Student: The target is the bacterial protein TonB: MQHAFHRALNVAAIAAAMALSQPVFAGNPIKRVDPVYPAEAARAGTTGYVEVEYSVGPDGKVTDVSVVDAKPGRVFVAAAVKAVKQWEFAPGESHGKVKLEFKL

The starting binder is a nanobody: QVQLQESGGGLVQAGGSLRLSCAVSGSIFRLDFMDWYRQAPGKQRELVASLLKETVAYYADSVKGRFTITRDNAKNTVYLQMNSLKPEDTAVYYCHAERRIDEDSDETEDYWGQGTQVTVSS

Computed backbone of the complex, before any changes:
């Protein structure tokens, strides 16, 4: 944990908790937004995942997100989709697939 | 205030198809999730399919490849197309919606329809 991150140690405790619950992304977006852990799931100790496919438009923005799989139910889907829709990539059409893990 | 009204249930032979409709009073655009649940006698209500806005968010494993959830914004209606029906699909099917109270809140409101019976005979 670097010094530029000392306020981020308090934020980094939150970020470290989120990093412990987040997968490594494939496809190397130039802007990556981490999902926000749903408050009720965090309180209940619920963990899970969402696997999505996405399309990237010519401007590098995500245009479509499809859910391939999710557990449990739809608990994490809104958080995952909201995050991936904010990702940005290098210009040029492409497609990607990612499994977003939610771990405490 | 949002109200949900299901239709399209009935009796059908195994292997057949039904399309359920859920008419939404008010604007469907204010709803975040639109879901179909089902409850068979003696069982807990289970989530069958879900839309998050226009994105398919979920299908139960027991219905994947057979059921399709869609919405028609012009008609303020959500559909559940049920193909290759099996006796174990027999249940009361409920339309459900979840609305975020405002953009900055984690608070939501839930809306339920009254349900429509689907009976699949062997």
């Amino acid at each position: 944990m670097q010094h530029a991150f000392h306020r981020a140690l308090n934020v980094a405790a939150i970020a470290a908790a989120m990093a412990l619950s987040q997968p490594v992304f494939a496809g190397n977006p130039i802007k990556r937004v981490d999902p926000v852990y749903p408050a009720e799931a965090a309180r209940a100790g619920t963990t899970g995942y969402v696997e999505v496919e996405y399309s990237v438009g010519p401007d590098g923005k995500v245009t479509d997100v499809s859910v391939v799989d999710a557990k449990p139910g739809r608990v994490f889907v809104a958080a995952a989709v909201k995050a991936v829709k904010q990702w940005e990539f290098a210009p040029g059409e492409s497609h990607g697939k990612v499994k977003l893990e939610f771990k405490l | 205030q949002v109200q949900l009204q299901e239709s399209g249930g009935g009796l059908v032979q195994a292997g057949g198809s039904l399309r359920l409709s859920c008419a939404v009073s008010g604007s469907i655009f204010r709803l975040d999730f639109m879901d179909w649940y089902r409850q068979a006698p003696g069982k807990q209500r289970e989530l069958v399919a879900s839309l998050l806005k226009e994105t398919v968010a979920y299908y139960a494993d027991s219905v994947k490849g057979r059921f399709t959830i869609t919405r028609d914004n012009a008609k303020n209606t959500v559909y559940l197309q049920m193909n290759s029906l099996k006796p174990e699909d027999t249940a009361v099917y409920y339309c459900h919606a979840e609305r975020r109270i405002d953009e900055d809140s984690d608070e939501t409101e839930d809306y339920w329809g009254q349900g429509t019976q689907v009976t699949v005979s062997s």

How does it sit?

Tutor: Numbering runs sequentially along each chain. The nanobody surrounds the target's loop residue R74, with D35 and E98 forming salt bridges and F33 and framework L47 packing against it. F33 also touches the target's helical A78. In CDR2, L52 rests on target V77 and A78, A57 on V77, and Y58 on G73. Framework K64 pairs with target D69. All structures and outcomes here are computer predictions, with binding judged by a modelled interface score and never measured.

Student: What does V to I at position 56, in CDR2, do?

Tutor: The mutant ranks far worse. V56 only grazes target V67, yet isoleucine leaves no reliable pose. So slight a contact doesn't explain that.

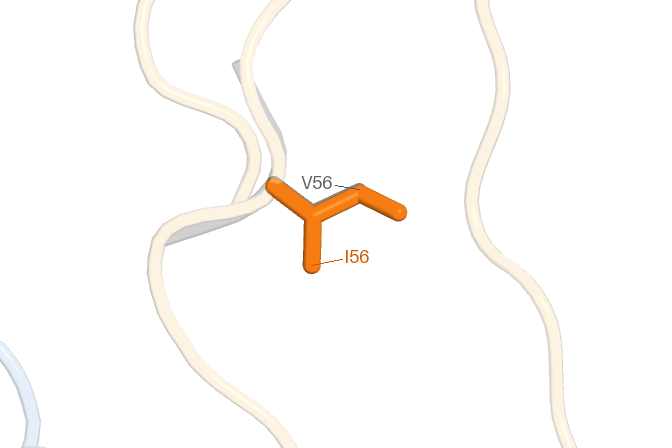
V to I at position 56, with no target residue nearby; close-ups show old side chains gray, new ones orange and target residues blue. These views use one predicted model apiece and draw its polar contacts as dashes; the text counts only contacts that most of the models share.

Student: And R to D at position 30, in CDR1?

Tutor: It is superior by the score and becomes the baseline. Neither residue holds a target contact, though binder D35 now also packs against R74. The benefit may be indirect.

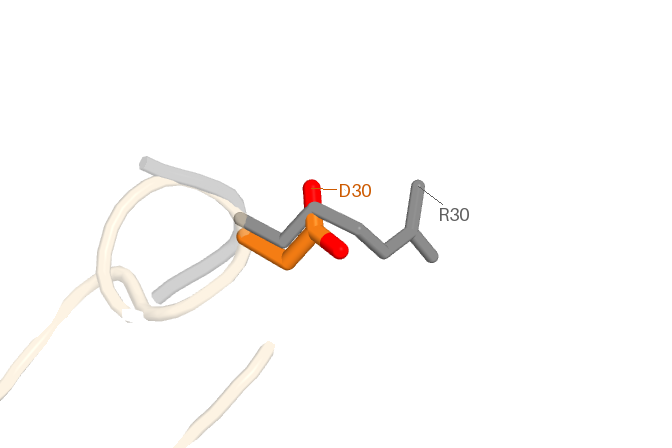
R to D at position 30, with no target residue nearby.

Student: What about D to E at position 35, S to I at 50 and A to T at 57?

Tutor: This ranks much worse, with no dependable pose. In the baseline, D35 and S50 make polar contacts with target R74, and A57 touches V77. Lengthening the acid and removing a hydroxyl could disturb the arginine's pocket, but no change is isolated.

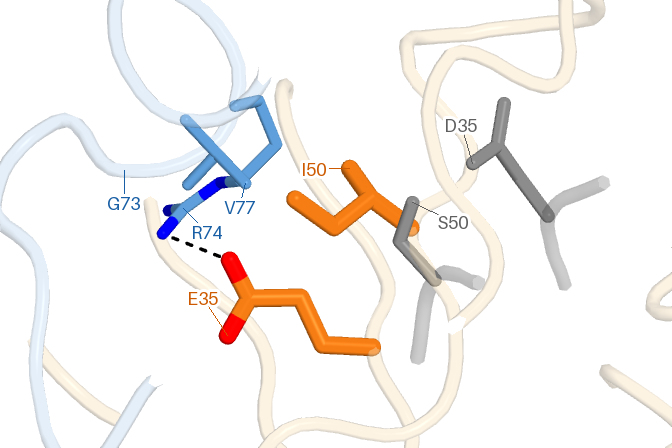
The changes at 35 and 50, with target G73, R74 and V77.

Student: F to I at position 33, Y to W at 58 and D to G at 106?

Tutor: We expect a far weaker binder, and no convincing pose emerges. F33 covers target R74 and A78, Y58 meets G73, and D106 brushes A39. Losing the flat ring against arginine is one possible cause among three.

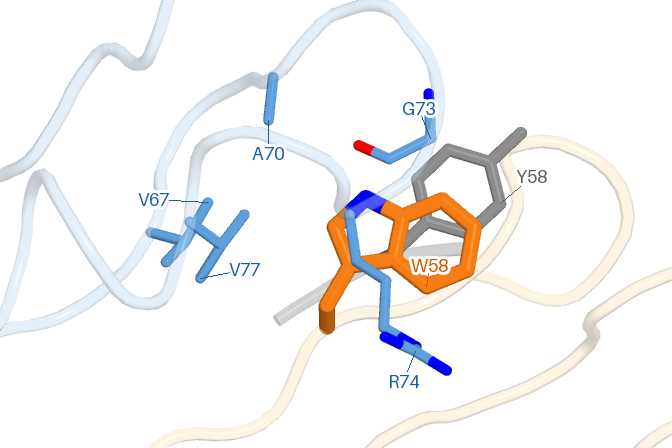
Y to W at position 58, with target V67, A70, G73, R74 and V77.

Student: T to K at position 108, in CDR3?

Tutor: This is expected to be a stronger binder and is carried forward. Threonine has no lasting contact, whereas the long, positive lysine reaches target E40 for a salt bridge. Binder E103 also pairs with target K82. Those gains seem to outweigh binder D106 coming near the similarly charged E40.

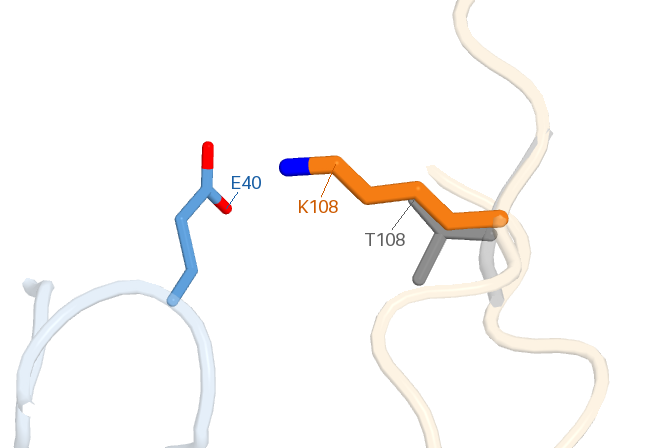
T to K at position 108, with target E40.

Student: L to F at position 31?

Tutor: The ranking hardly moves, so the baseline stays. Neither side chain engages the target from this CDR1 position.

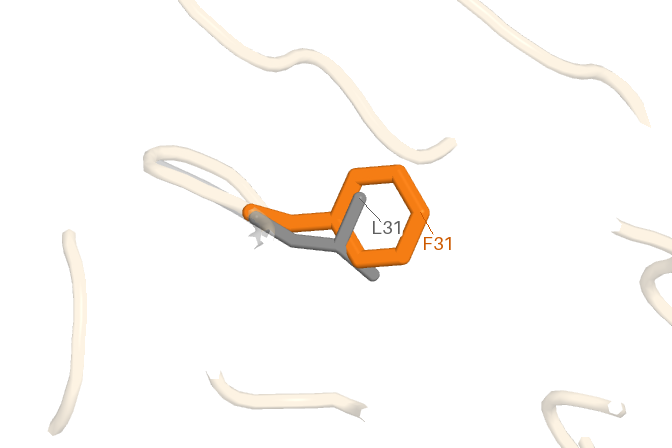
L to F at position 31, with no target residue nearby.

Student: A to T at position 57, by itself?

Tutor: By the score, it is greatly inferior. Alanine packs against target V77, while threonine merely skims V67. Binder L52 loses V77 too, although V56, Y58 and K64 gain contacts. In this version of CDR2, the branched side chain may shift the loop off V77.

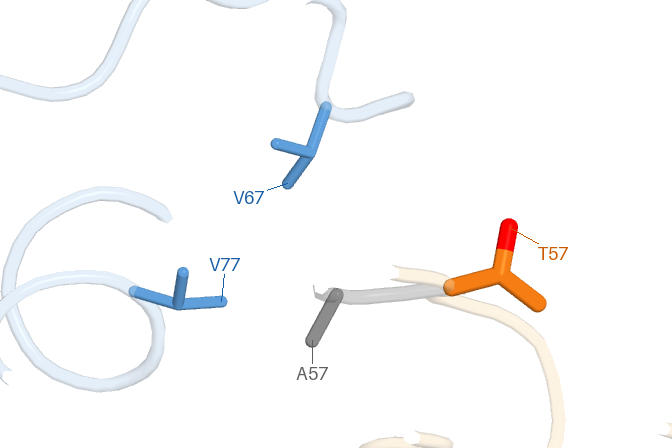
A to T at position 57, with target V67 and V77.

Student: F to P at position 33, D to S at 106 and K to G at 108?

Tutor: That mutant ranks far worse and has no trustworthy pose. It removes F33's ring and two salt bridges, D106 to target R43 and K108 to target E40. Their shares can't be separated.

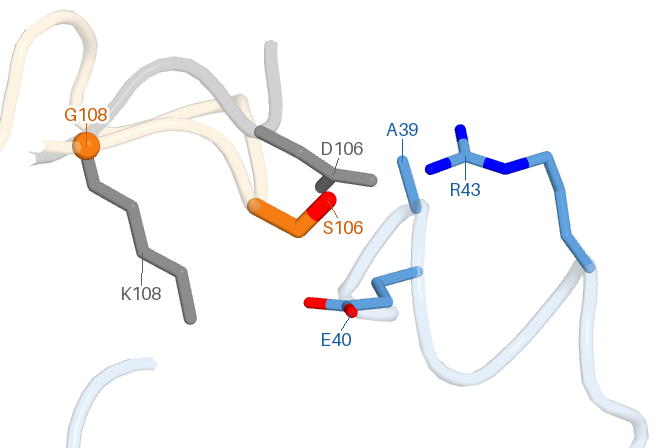
The changes at 106 and 108, with target A39, E40 and R43.

Student: L to Y at position 52, V to I at 56 and Y to V at 58?

Tutor: Together they rank better and form the new baseline. Y52 keeps leucine's contacts with target V77, A78 and V81. I56 packs against V67 and V81, and V58 leaves G73 for V67 and V77. Binder A57 gives up V77, and S50 loses its hydrogen bond to R74 but packs against it. CDR2 appears to fit the hydrophobic patch better as a group. Isoleucine at 56 ranks far worse alone, so its neighbours evidently matter.

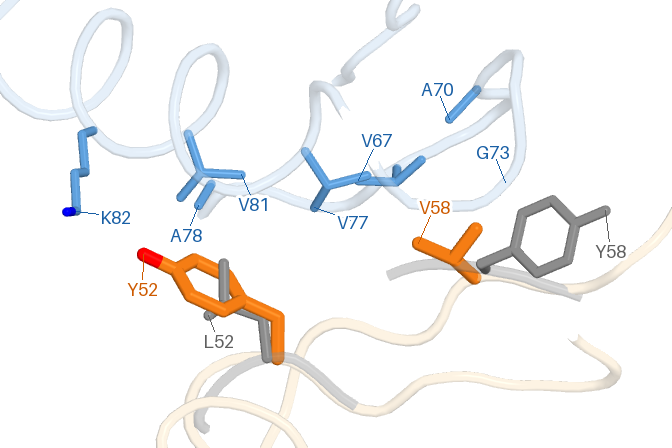
The changes at 52 and 58, with target V67, A70, G73, V77, A78, V81 and K82.

Student: R to S at position 100, in CDR3?

Tutor: It is level by the score and isn't kept. Arginine only brushes target E40, so little is lost when serine makes no contact.

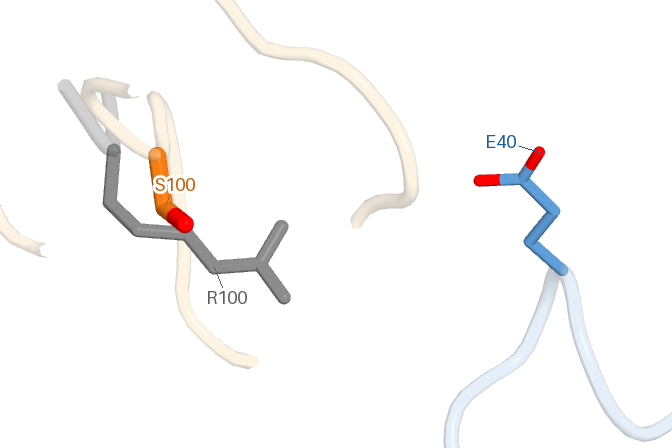
R to S at position 100, with target E40.

Student: F to S at position 29?

Tutor: Predicted binding is about the same, and F29 stays. Neither residue has a consistent target contact.

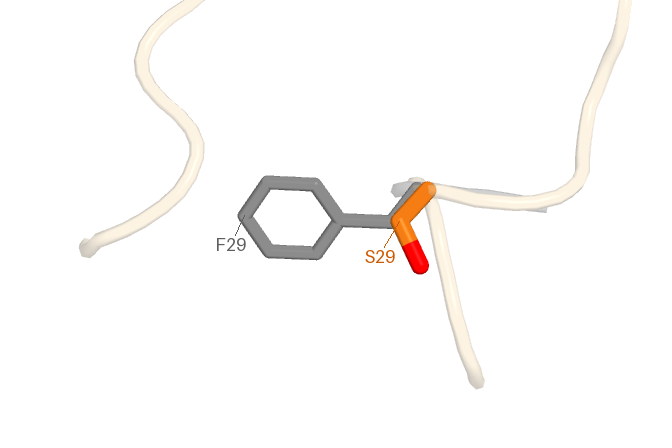
F to S at position 29, with no target residue nearby.

Student: F to L at position 33, D to E at 35 and E to S at 103?

Tutor: This is far inferior by the score, without a credible pose. E103 only grazes target K82 in this baseline, so suspicion falls on the two residues holding R74. Leucine lacks the aromatic face, and glutamate may be too long.

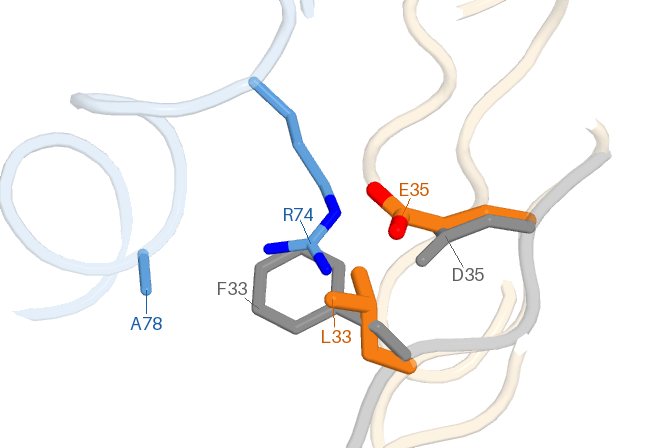
The changes at 33 and 35, with target R74 and A78.

Student: F to Q at position 33, Y to K at 52 and I to V at 56?

Tutor: A much weaker binder is predicted, with no settled pose. All three original residues pack against the target, together covering V67, R74, V77, A78 and V81. Polar glutamine and charged lysine probably suit that largely nonpolar surface poorly, and valine has less reach.

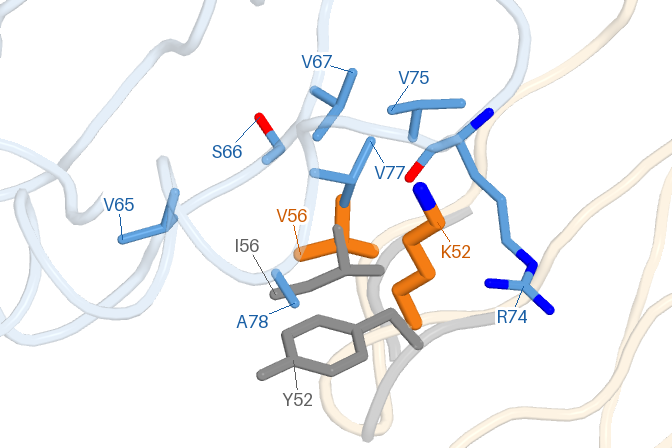
The changes at 52 and 56, with nearby target residues including V67, V77 and A78.

Student: F to D at position 33, D to K at 106 and K to H at 108?

Tutor: It ranks far worse, and its placement is uncertain. The ring against target R74 goes, a positive charge replaces R43's acidic partner, and E40 loses its lysine. Any of these could contribute.

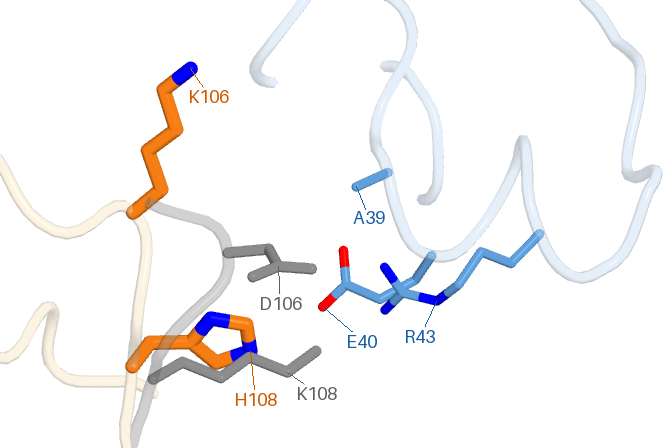
The changes at 106 and 108, with target A39, E40 and R43.

Student: V to A at position 58?

Tutor: The mutant is inferior by the score. Valine touches target V67 and V77, while alanine meets only G73. Binder A57 regains V77, but I56 loses V81 and L47 loses G73. Alanine seems too small to fill the space.

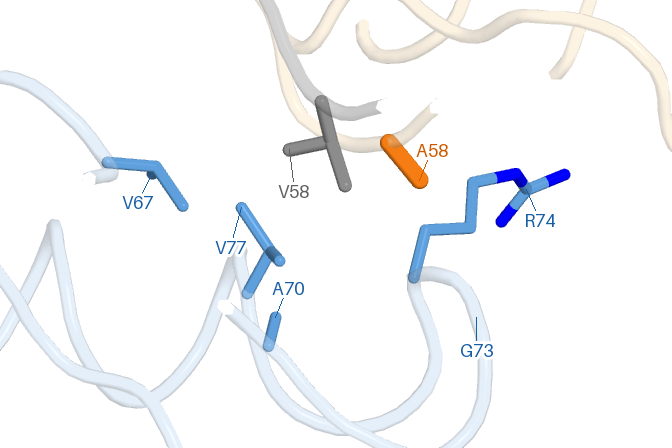
V to A at position 58, with target V67, A70, G73, R74 and V77.

Student: E to D at position 103?

Tutor: It ranks about equally, so E103 stays. Aspartate turns a glancing contact with target K82 into a salt bridge, and binder D106 gains a hydrogen bond to E40's backbone. The contacts don't explain why that brings no benefit.

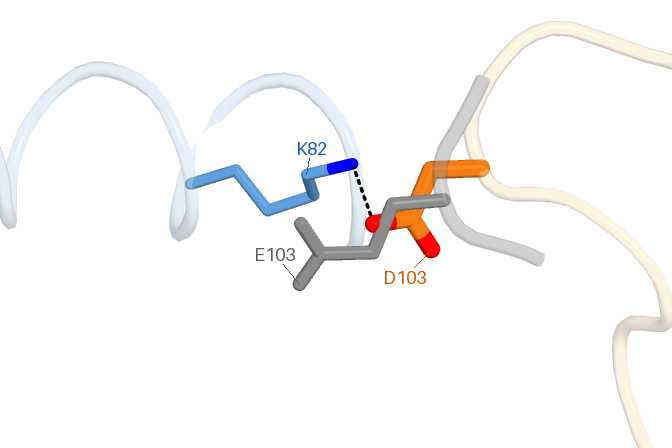
E to D at position 103, with target K82.

Student: S to R at position 50?

Tutor: Expect a far weaker binder, with no reliable pose. The small serine sits against target R74, where another arginine would likely bring crowding and repulsion.

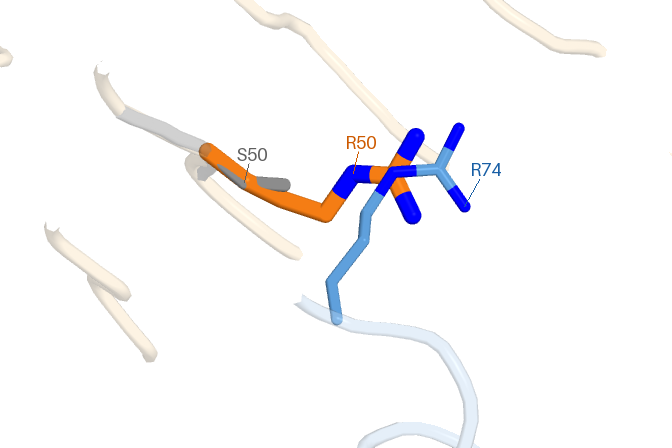
S to R at position 50, with target R74.

Student: A to T at position 57, S to T at 105 and D to G at 106?

Tutor: This combination ranks better and is kept. Unlike serine, T105 contacts the target, through a backbone hydrogen bond to R43. G106 just brushes A39, giving up aspartate's packing and R43 salt bridge but removing a negative charge beside target E40. That trade may help, though no change earns individual credit. Position 57 skims V67 either way; threonine may be tolerated now because alanine no longer packs against V77.

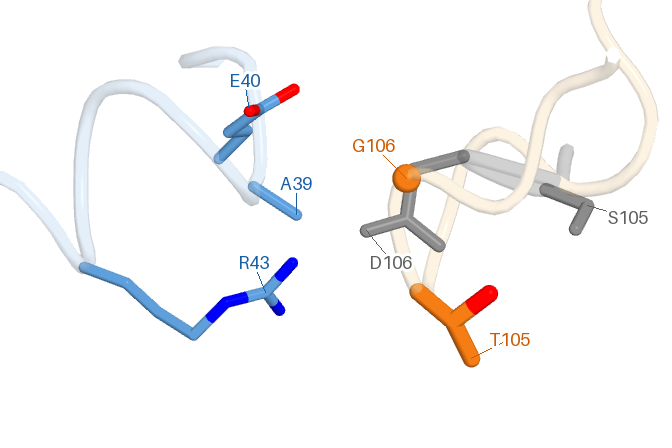
The changes at 105 and 106, with target A39, E40 and R43.

Student: Which design is best overall?

Tutor: That last mutant, which ranks far better than the start and has a confidently predicted interface: QVQLQESGGGLVQAGGSLRLSCAVSGSIFDLDFMDWYRQAPGKQRELVASLYKETITVYADSVKGRFTITRDNAKNTVYLQMNSLKPEDTAVYYCHAERRIDEDTGEKEDYWGQGTQVTVSS

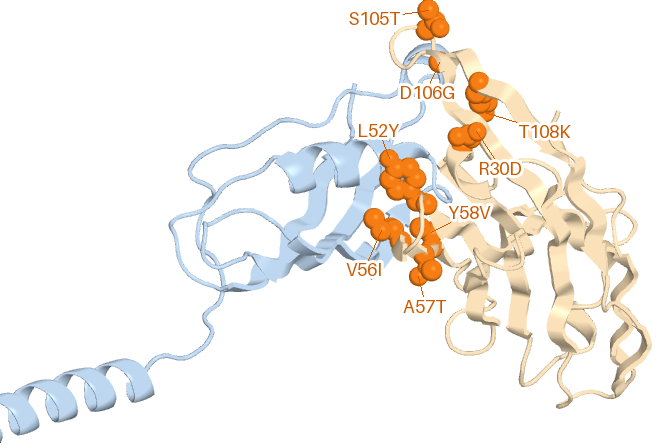
The final complex, target pale blue and binder pale orange, with side chains that differ from the start as orange spheres.

Student: What does this target want from a binder?

Tutor: The predictions favor surrounding target R74 with acids at binder positions 35 and 98, aromatic F33, nonpolar L47 and a small residue at 50. Every mutant replacing F33 or D35 ranks far worse, though always with other changes present.

For the target's hydrophobic V67, V77, A78 and V81, they favor Y52, I56 and V58 together. Around that core, binder K108 pairs with target E40, K64 with D69, D61 with K71 and E103 with K82, while T105 makes its backbone hydrogen bond to R43. D30 is favored without direct contact, and the changes tried at 29, 31 and 100 matter little.

They argue against a bulky positive residue at 50, shrinking V58 to alanine, and introducing I56 or T57 alone into the original CDR2.